# Substitutions in a nanobody against a Flaviflexus lipoprotein

The target, a Flaviflexus lipoprotein or one domain of it: MKRLIWLLAVGSLAACSSSETGGDAEACAQADEVVSQVREYRGIGMLTDEQANTATQWEFTLAEASVLATDHDLATTIRDLADASGNVAQHFDNEAAYATFEEIAGTLDSQCD

The starting binder, a 121-residue nanobody (VHH): QVQLVETGGGLVQPGGSLRLSCAASGFIFDRFDNGWARQVPGKGLEWVSYINPNGTPEYQDSVKGRFTISRDNAKSTVYLQMNSLKPEDTAVYYCATWFQLRSGELLPLSWGQGTQVTVSS

The site on the target comprises a helical stretch from Glu59 to Val67, a loop from Ala69 to Asp71, and another helical stretch from His72 to Asp83. The starting nanobody meets it with its CDR1 and CDR3 loops. Numbering is sequential along each chain and follows no antibody scheme.

All structures and outcomes here are computed by comparing predicted interfaces, and none is measured. Each mutant is made from, and compared with, the parent, meaning the best design up to that point.

## Ile28Val and Phe99Leu

With Ile28Val in CDR1 and Phe99Leu in CDR3, predicted affinity falls. The binder shifts, and position 28 trades the target's Arg79 for His72 while keeping Ala75. Leu99 still reaches the target's Ala63 and Arg79, but not Glu59 or Phe60. Both side chains shrink, so thinner packing is a plausible cause, though either could be responsible.

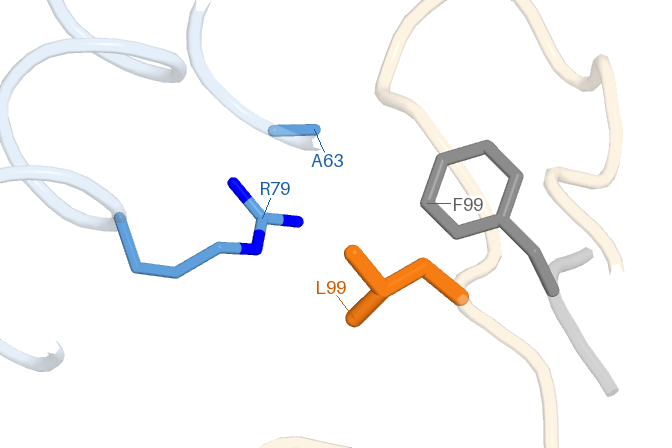
Phe99Leu beside the target's Ala63 and Arg79, with the old binder laid onto the new pose, the old side chain gray, the new one orange and target residues blue. Here and below, any dashes link polar atoms that lie close in one sampled model; the discussion ignores those that don't recur across predictions.

## Arg31Leu

Arg31Leu, in CDR1, is expected to be a far stronger binder and becomes the parent. Arg31 forms salt bridges with the target's Asp80 and Asp83, but also lies against the like-charged Arg79. Leucine instead packs on the target's His72 and Ala75, and the pose adjusts so that binder Ile28 meets target residues Thr70 to His72. Relief of repulsion and new nonpolar packing seem to outweigh the lost salt bridges.

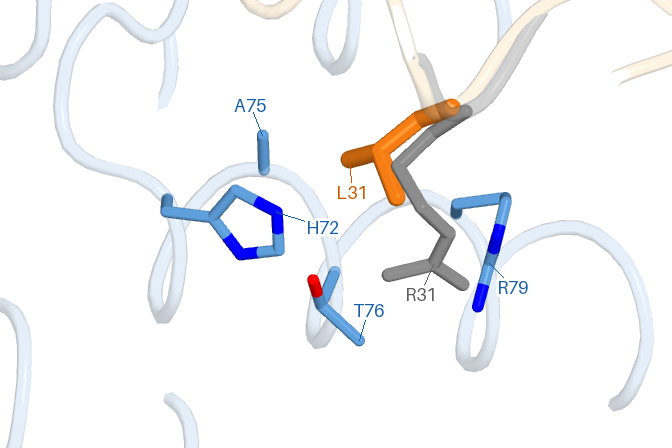
Arg31Leu with the target's His72, Ala75, Thr76 and Arg79, the old binder overlaid on the new pose.

## Arg102Phe

The CDR3 mutant Arg102Phe ranks about level with the parent and is not kept. Phenylalanine gives up the salt bridge to the target's Asp83 but lies against Gly86, Asn87, Gln90 and His91. The binder's backbone hydrogen bond to target Glu59 survives. Ring packing may roughly repay the lost charge pair.

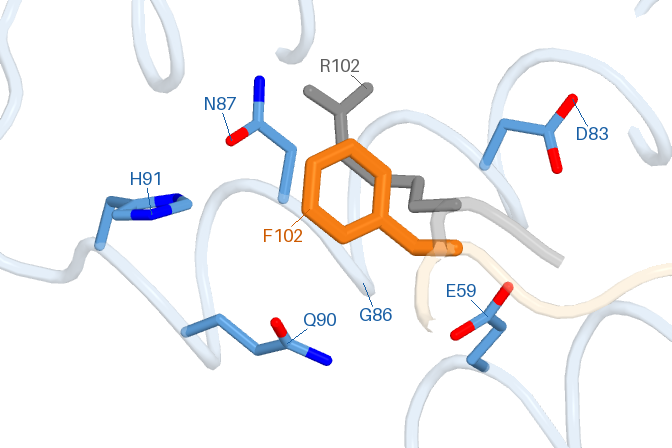
Arg102Phe with the target's Glu59, Asp83, Gly86, Asn87, Gln90 and His91.

## Leu107Asp and Pro108Phe

Together, Leu107Asp and Pro108Phe in CDR3 score below the parent. Asp107 still touches the target's Phe60 but brings a negative charge near Glu64, a likely penalty. Position 108 has no steady target contact as either residue, although removing a proline could alter the loop. The pose shifts, and binder Ile28 loses the target's Thr70 and Asp71.

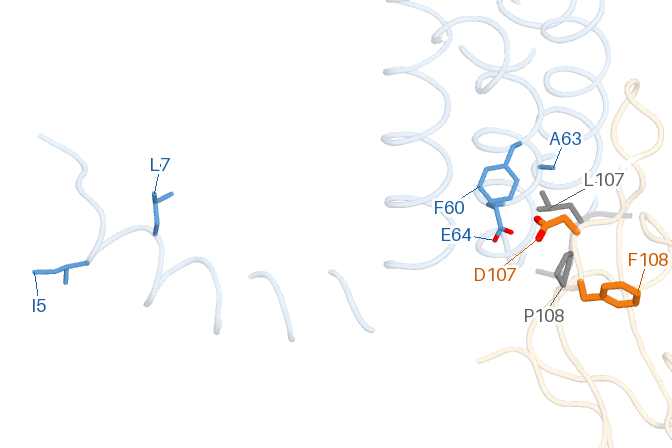
Leu107Asp and Pro108Phe, with target residues including Phe60, Ala63 and Glu64.

## Leu109Arg

Predicted affinity falls sharply with Leu109Arg in CDR3. The parent's leucine rests on the target's Ala63, Glu64 and Val67. Arginine might seem a natural partner for Glu64, but the mutant cannot be placed reliably, leaving no new contacts to interpret. A long, charged side chain probably suits this largely nonpolar patch poorly.

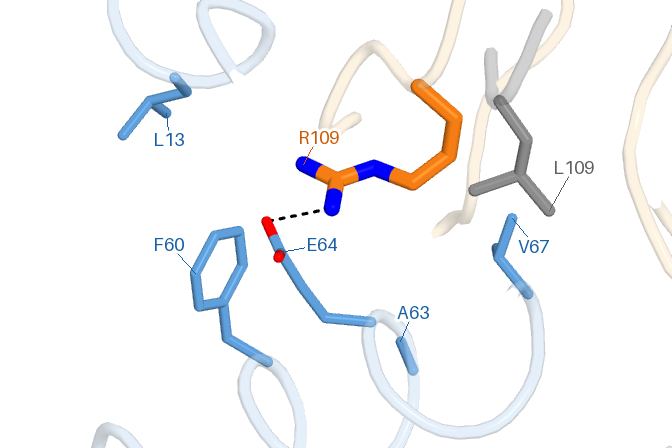
Leu109Arg, with target residues including Phe60, Ala63, Glu64 and Val67.

## Arg102Gly and Glu105Leu

The CDR3 pair Arg102Gly and Glu105Leu underperforms in silico. Glycine keeps the backbone hydrogen bond to the target's Glu59 but loses arginine's packing and its salt bridge to Asp83. Leu105 reaches the target's Ile5, where glutamate has no steady contact. Unlike phenylalanine, glycine offers no replacement packing, which may explain the loss, although it is not tested alone.

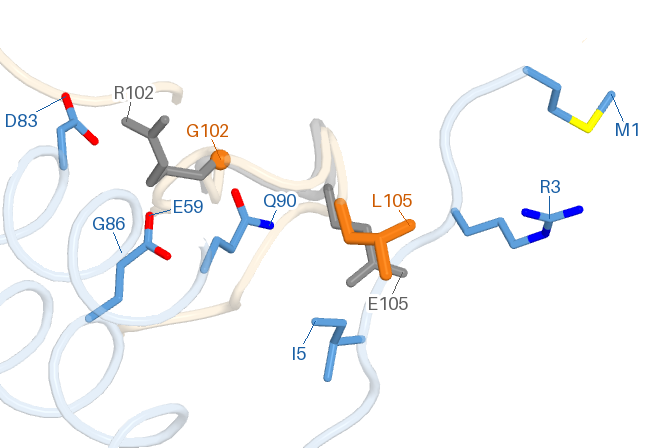
Arg102Gly and Glu105Leu, with target residues including Ile5, Glu59, Asp83 and Gly86.

## Gly26His and Leu31Asn

Combining Gly26His and Leu31Asn in CDR1 gives what is expected to be a much weaker binder. Position 26 only grazes the target either way. Asn31 hydrogen-bonds to the target's Thr76 and touches Arg79, but abandons His72 and Ala75. This fits a preference for nonpolar packing at position 31, though the histidine may contribute to the drop.

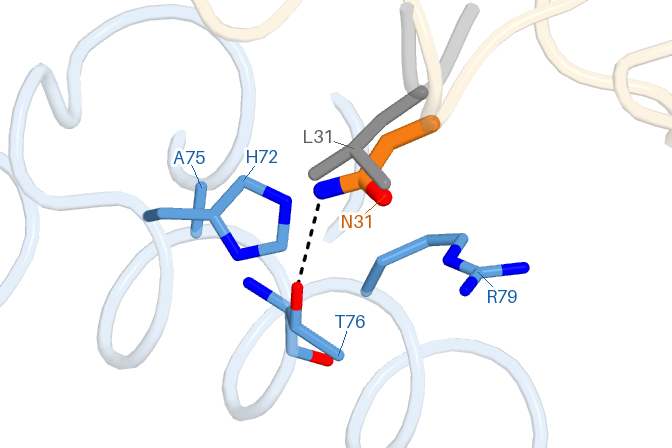
Leu31Asn with the target's His72, Ala75, Thr76 and Arg79.

## Leu101Arg

Leu101Arg, in CDR3, ranks far lower than the parent. Like leucine, arginine packs on the target's Glu59, and it adds a hydrogen bond to the backbone of Thr56. However, it forms no salt bridge with Glu59, and in the shifted pose binder Arg102 loses its own with target Asp83. The added charge may cost more than it earns.

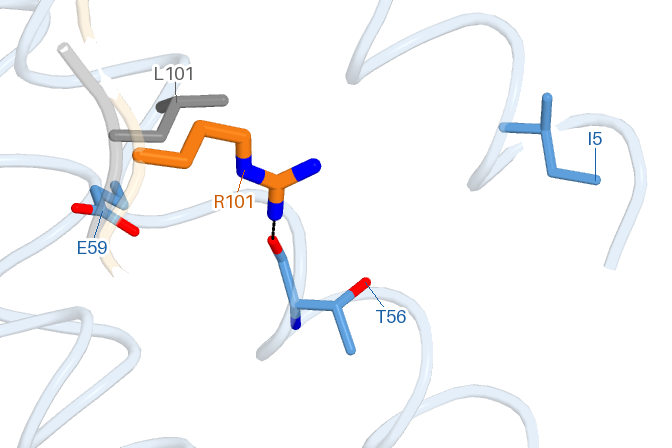
Leu101Arg with the target's Ile5, Thr56 and Glu59.

## Ile28Asn

Predicted affinity rises with Ile28Asn in CDR1, making this mutant the parent. Isoleucine simply packs against the target's Thr70, Asp71, His72 and Ala75. Asparagine keeps His72 and Ala75 and hydrogen-bonds to the backbone of Ala69 and Thr70. Loops often leave backbone groups free, and a short amide seems well matched to these. New contacts with the target's Lys2, Arg3 and Leu4 appear elsewhere and may also contribute.

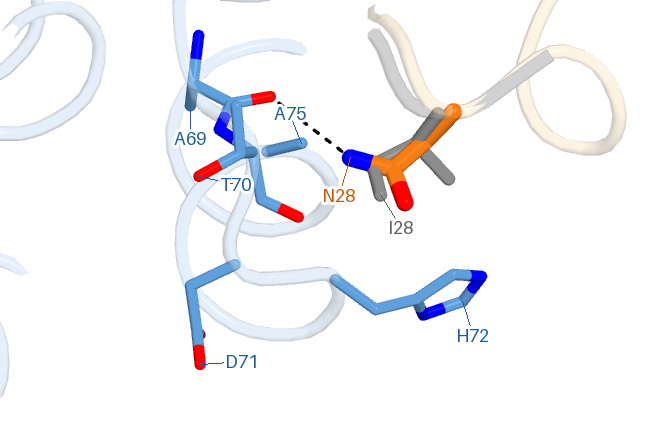
Ile28Asn with the target's Ala69, Thr70, Asp71, His72 and Ala75.

## Gln100Arg and Leu101Phe

The mutant carrying Gln100Arg and Leu101Phe in CDR3 outperforms the parent in silico, and both substitutions are carried forward. Gln100 only brushes the target, and Arg100 makes no steady contact. Position 101 keeps the target's Glu59 and Phe60 and exchanges Ile5 for Ala63, while the pose shifts and binder Phe99 regains target Arg79. A broad ring covering the helix is an appealing explanation, but the two substitutions cannot be credited separately.

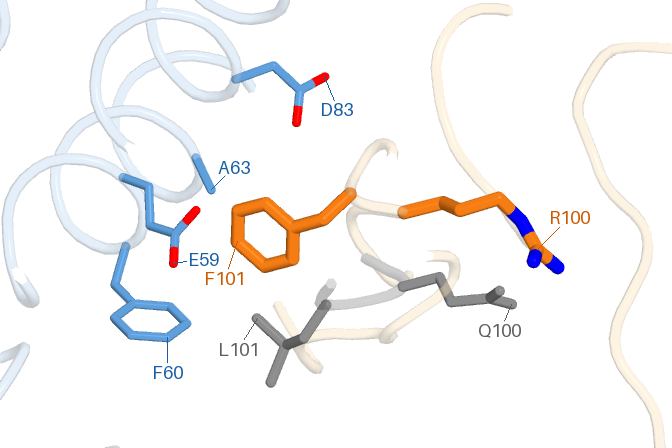
Leu101Phe and Gln100Arg with the target's Glu59, Phe60, Ala63 and Asp83, the old binder overlaid on the new pose.

## Phe32Ala

Phe32Ala, in CDR1, scores far below the parent. The ring packs on the target's Ser66 and Val67, whereas alanine holds no steady contact. As the binder shifts, its Asn28 also loses the hydrogen bonds to the target loop. Phe32 thus appears to help position CDR1 as well as supply packing.

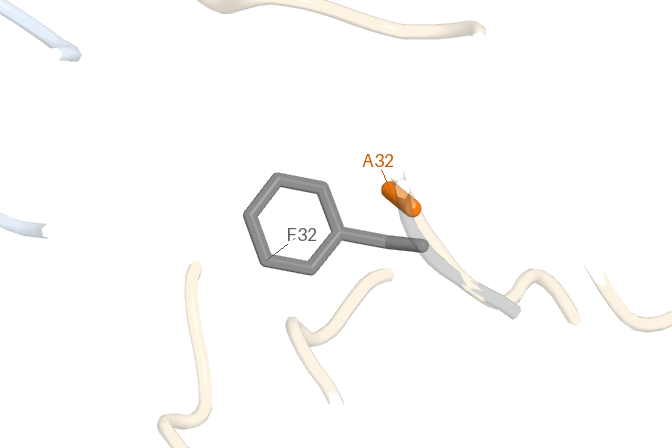
Phe32Ala, with the old binder overlaid on the new pose and no target residue near enough to draw.

## Phe27Ser and Leu109Glu

With Phe27Ser in CDR1 and Leu109Glu in CDR3, predicted affinity drops steeply. Serine loses the phenylalanine's contact with the target's Val67. Glu109 still lies against the target's Glu64 and Val67, but now sets one negative charge beside another. The pose shifts, and either lost packing or repulsion could account for the result.

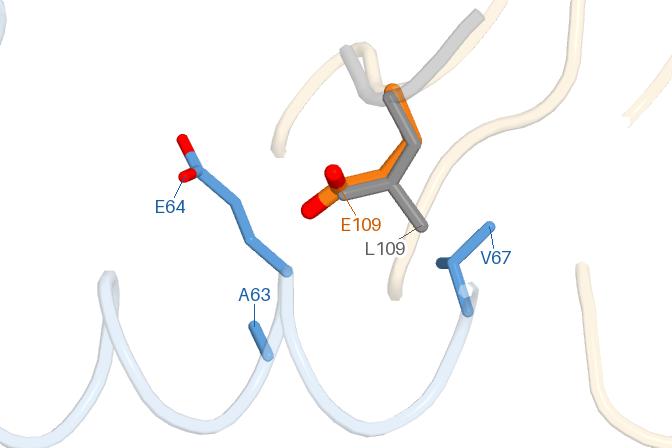
Leu109Glu with the target's Ala63, Glu64 and Val67.

## Asn28Tyr and Phe101Tyr

Asn28Tyr in CDR1 with Phe101Tyr in CDR3 ranks much lower. Tyr28 hydrogen-bonds to the target backbone at Thr70 and His72, instead of Ala69 and Thr70, and packs more widely. Yet the binder shifts, and its Asp30 and Leu31 lose the target's His72. Tyr101 keeps target Glu59 and Phe60 but loses Ala63. Extra bulk at either position may disturb the fit, so more contact at one residue need not help.

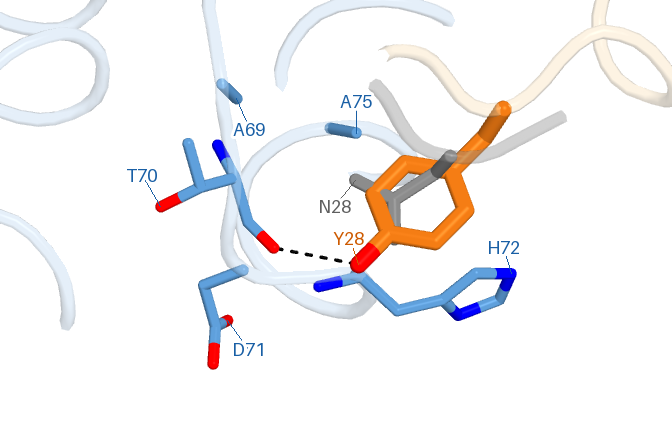
Asn28Tyr with the target's Ala69, Thr70, Asp71, His72 and Ala75.

## Phe32Pro and Leu109Phe

Phe32Pro in CDR1 plus Leu109Phe in CDR3 is expected to be a far weaker binder. Proline, like alanine, loses the target's Ser66 and Val67. Phe109 keeps target Val67 but not Glu64, and binder Val2 and Phe27 slip off Val67 in the altered pose. Losing the ring at position 32 could suffice, so this says little about phenylalanine at 109.

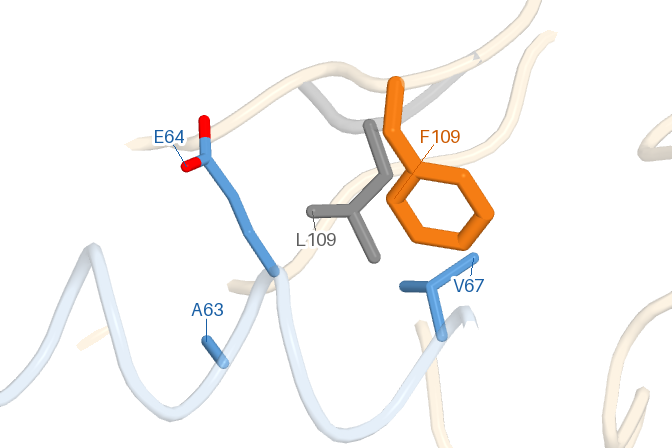
Leu109Phe with the target's Ala63, Glu64 and Val67.

## Leu107Ile

Leu107Ile, in CDR3, leaves predicted affinity essentially unchanged, and the parent stays. Both isomers pack on the target's Phe60. Although the pose shifts, this contact seems to tolerate a different branching pattern in a similarly sized nonpolar side chain.

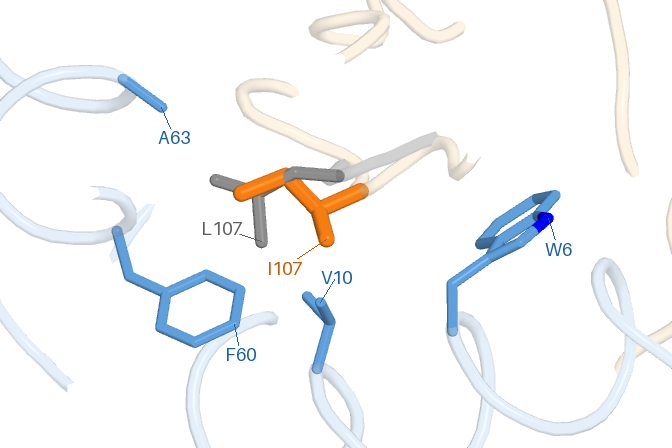
Leu107Ile with the target's Trp6, Val10, Phe60 and Ala63, the old binder overlaid on the new pose.

## Phe99Leu

On its own, Phe99Leu in CDR3 underperforms by a wide margin in silico. Leucine retains the target's Ala63 and Arg79 but loses Ala82. The binder shifts, and its Val2, Phe32 and Leu109 lose contacts too. The larger ring probably steadies the interface by spanning both helical stretches.

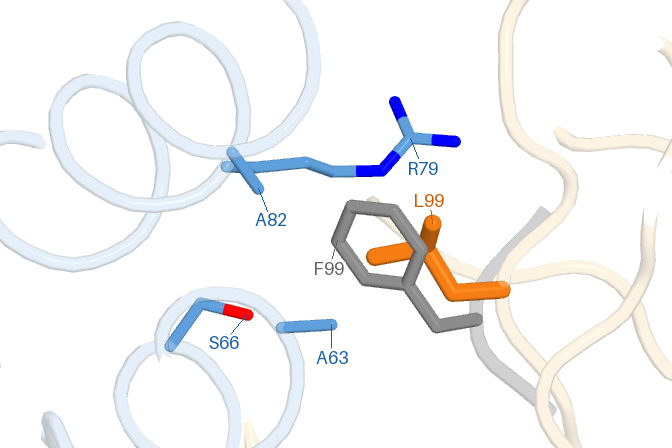
Phe99Leu with the target's Ala63, Ser66, Arg79 and Ala82.

## The final design

The best design overall carries Ile28Asn, Arg31Leu, Gln100Arg and Leu101Phe. It ranks far higher than the start, and its interface is predicted with confidence.

Its sequence: QVQLVETGGGLVQPGGSLRLSCAASGFNFDLFDNGWARQVPGKGLEWVSYINPNGTPEYQDSVKGRFTISRDNAKSTVYLQMNSLKPEDTAVYYCATWFRFRSGELLPLSWGQGTQVTVSS

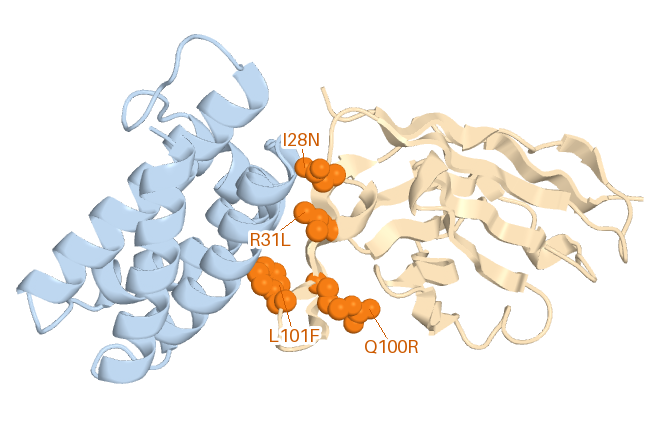
The whole final complex, with the target pale blue, the binder pale orange and side chains that differ from the start as orange spheres.

## What this target wants from a binder

The predictions favor nonpolar cover over the target's helices. Single substitutions support leucine at binder position 31, against His72 and Ala75, and phenylalanines at 32, against Ser66 and Val67, and at 99, against Ala63, Arg79 and Ala82. They also favor leucine over arginine at 109, beside the target's Glu64 and Val67. Binder Phe27, on Val67, and Phe101, on Glu59, Phe60 and Ala63, fit the pattern, though their evidence comes from paired substitutions.

At the target's loop, the predictions favor a compact hydrogen-bonding side chain, asparagine at binder position 28. There is more latitude at binder position 102, where arginine and phenylalanine rank alike, and at 107, where leucine and isoleucine do.

They disfavor shrinking the binder's rings at 32 and 99, placing arginine at 31, 101 or 109, and, less certainly, bringing acidic side chains near the target's Glu64. Although this site carries several charges, the models mostly reward close nonpolar fit, with hydrogen bonds where the loop's backbone is available.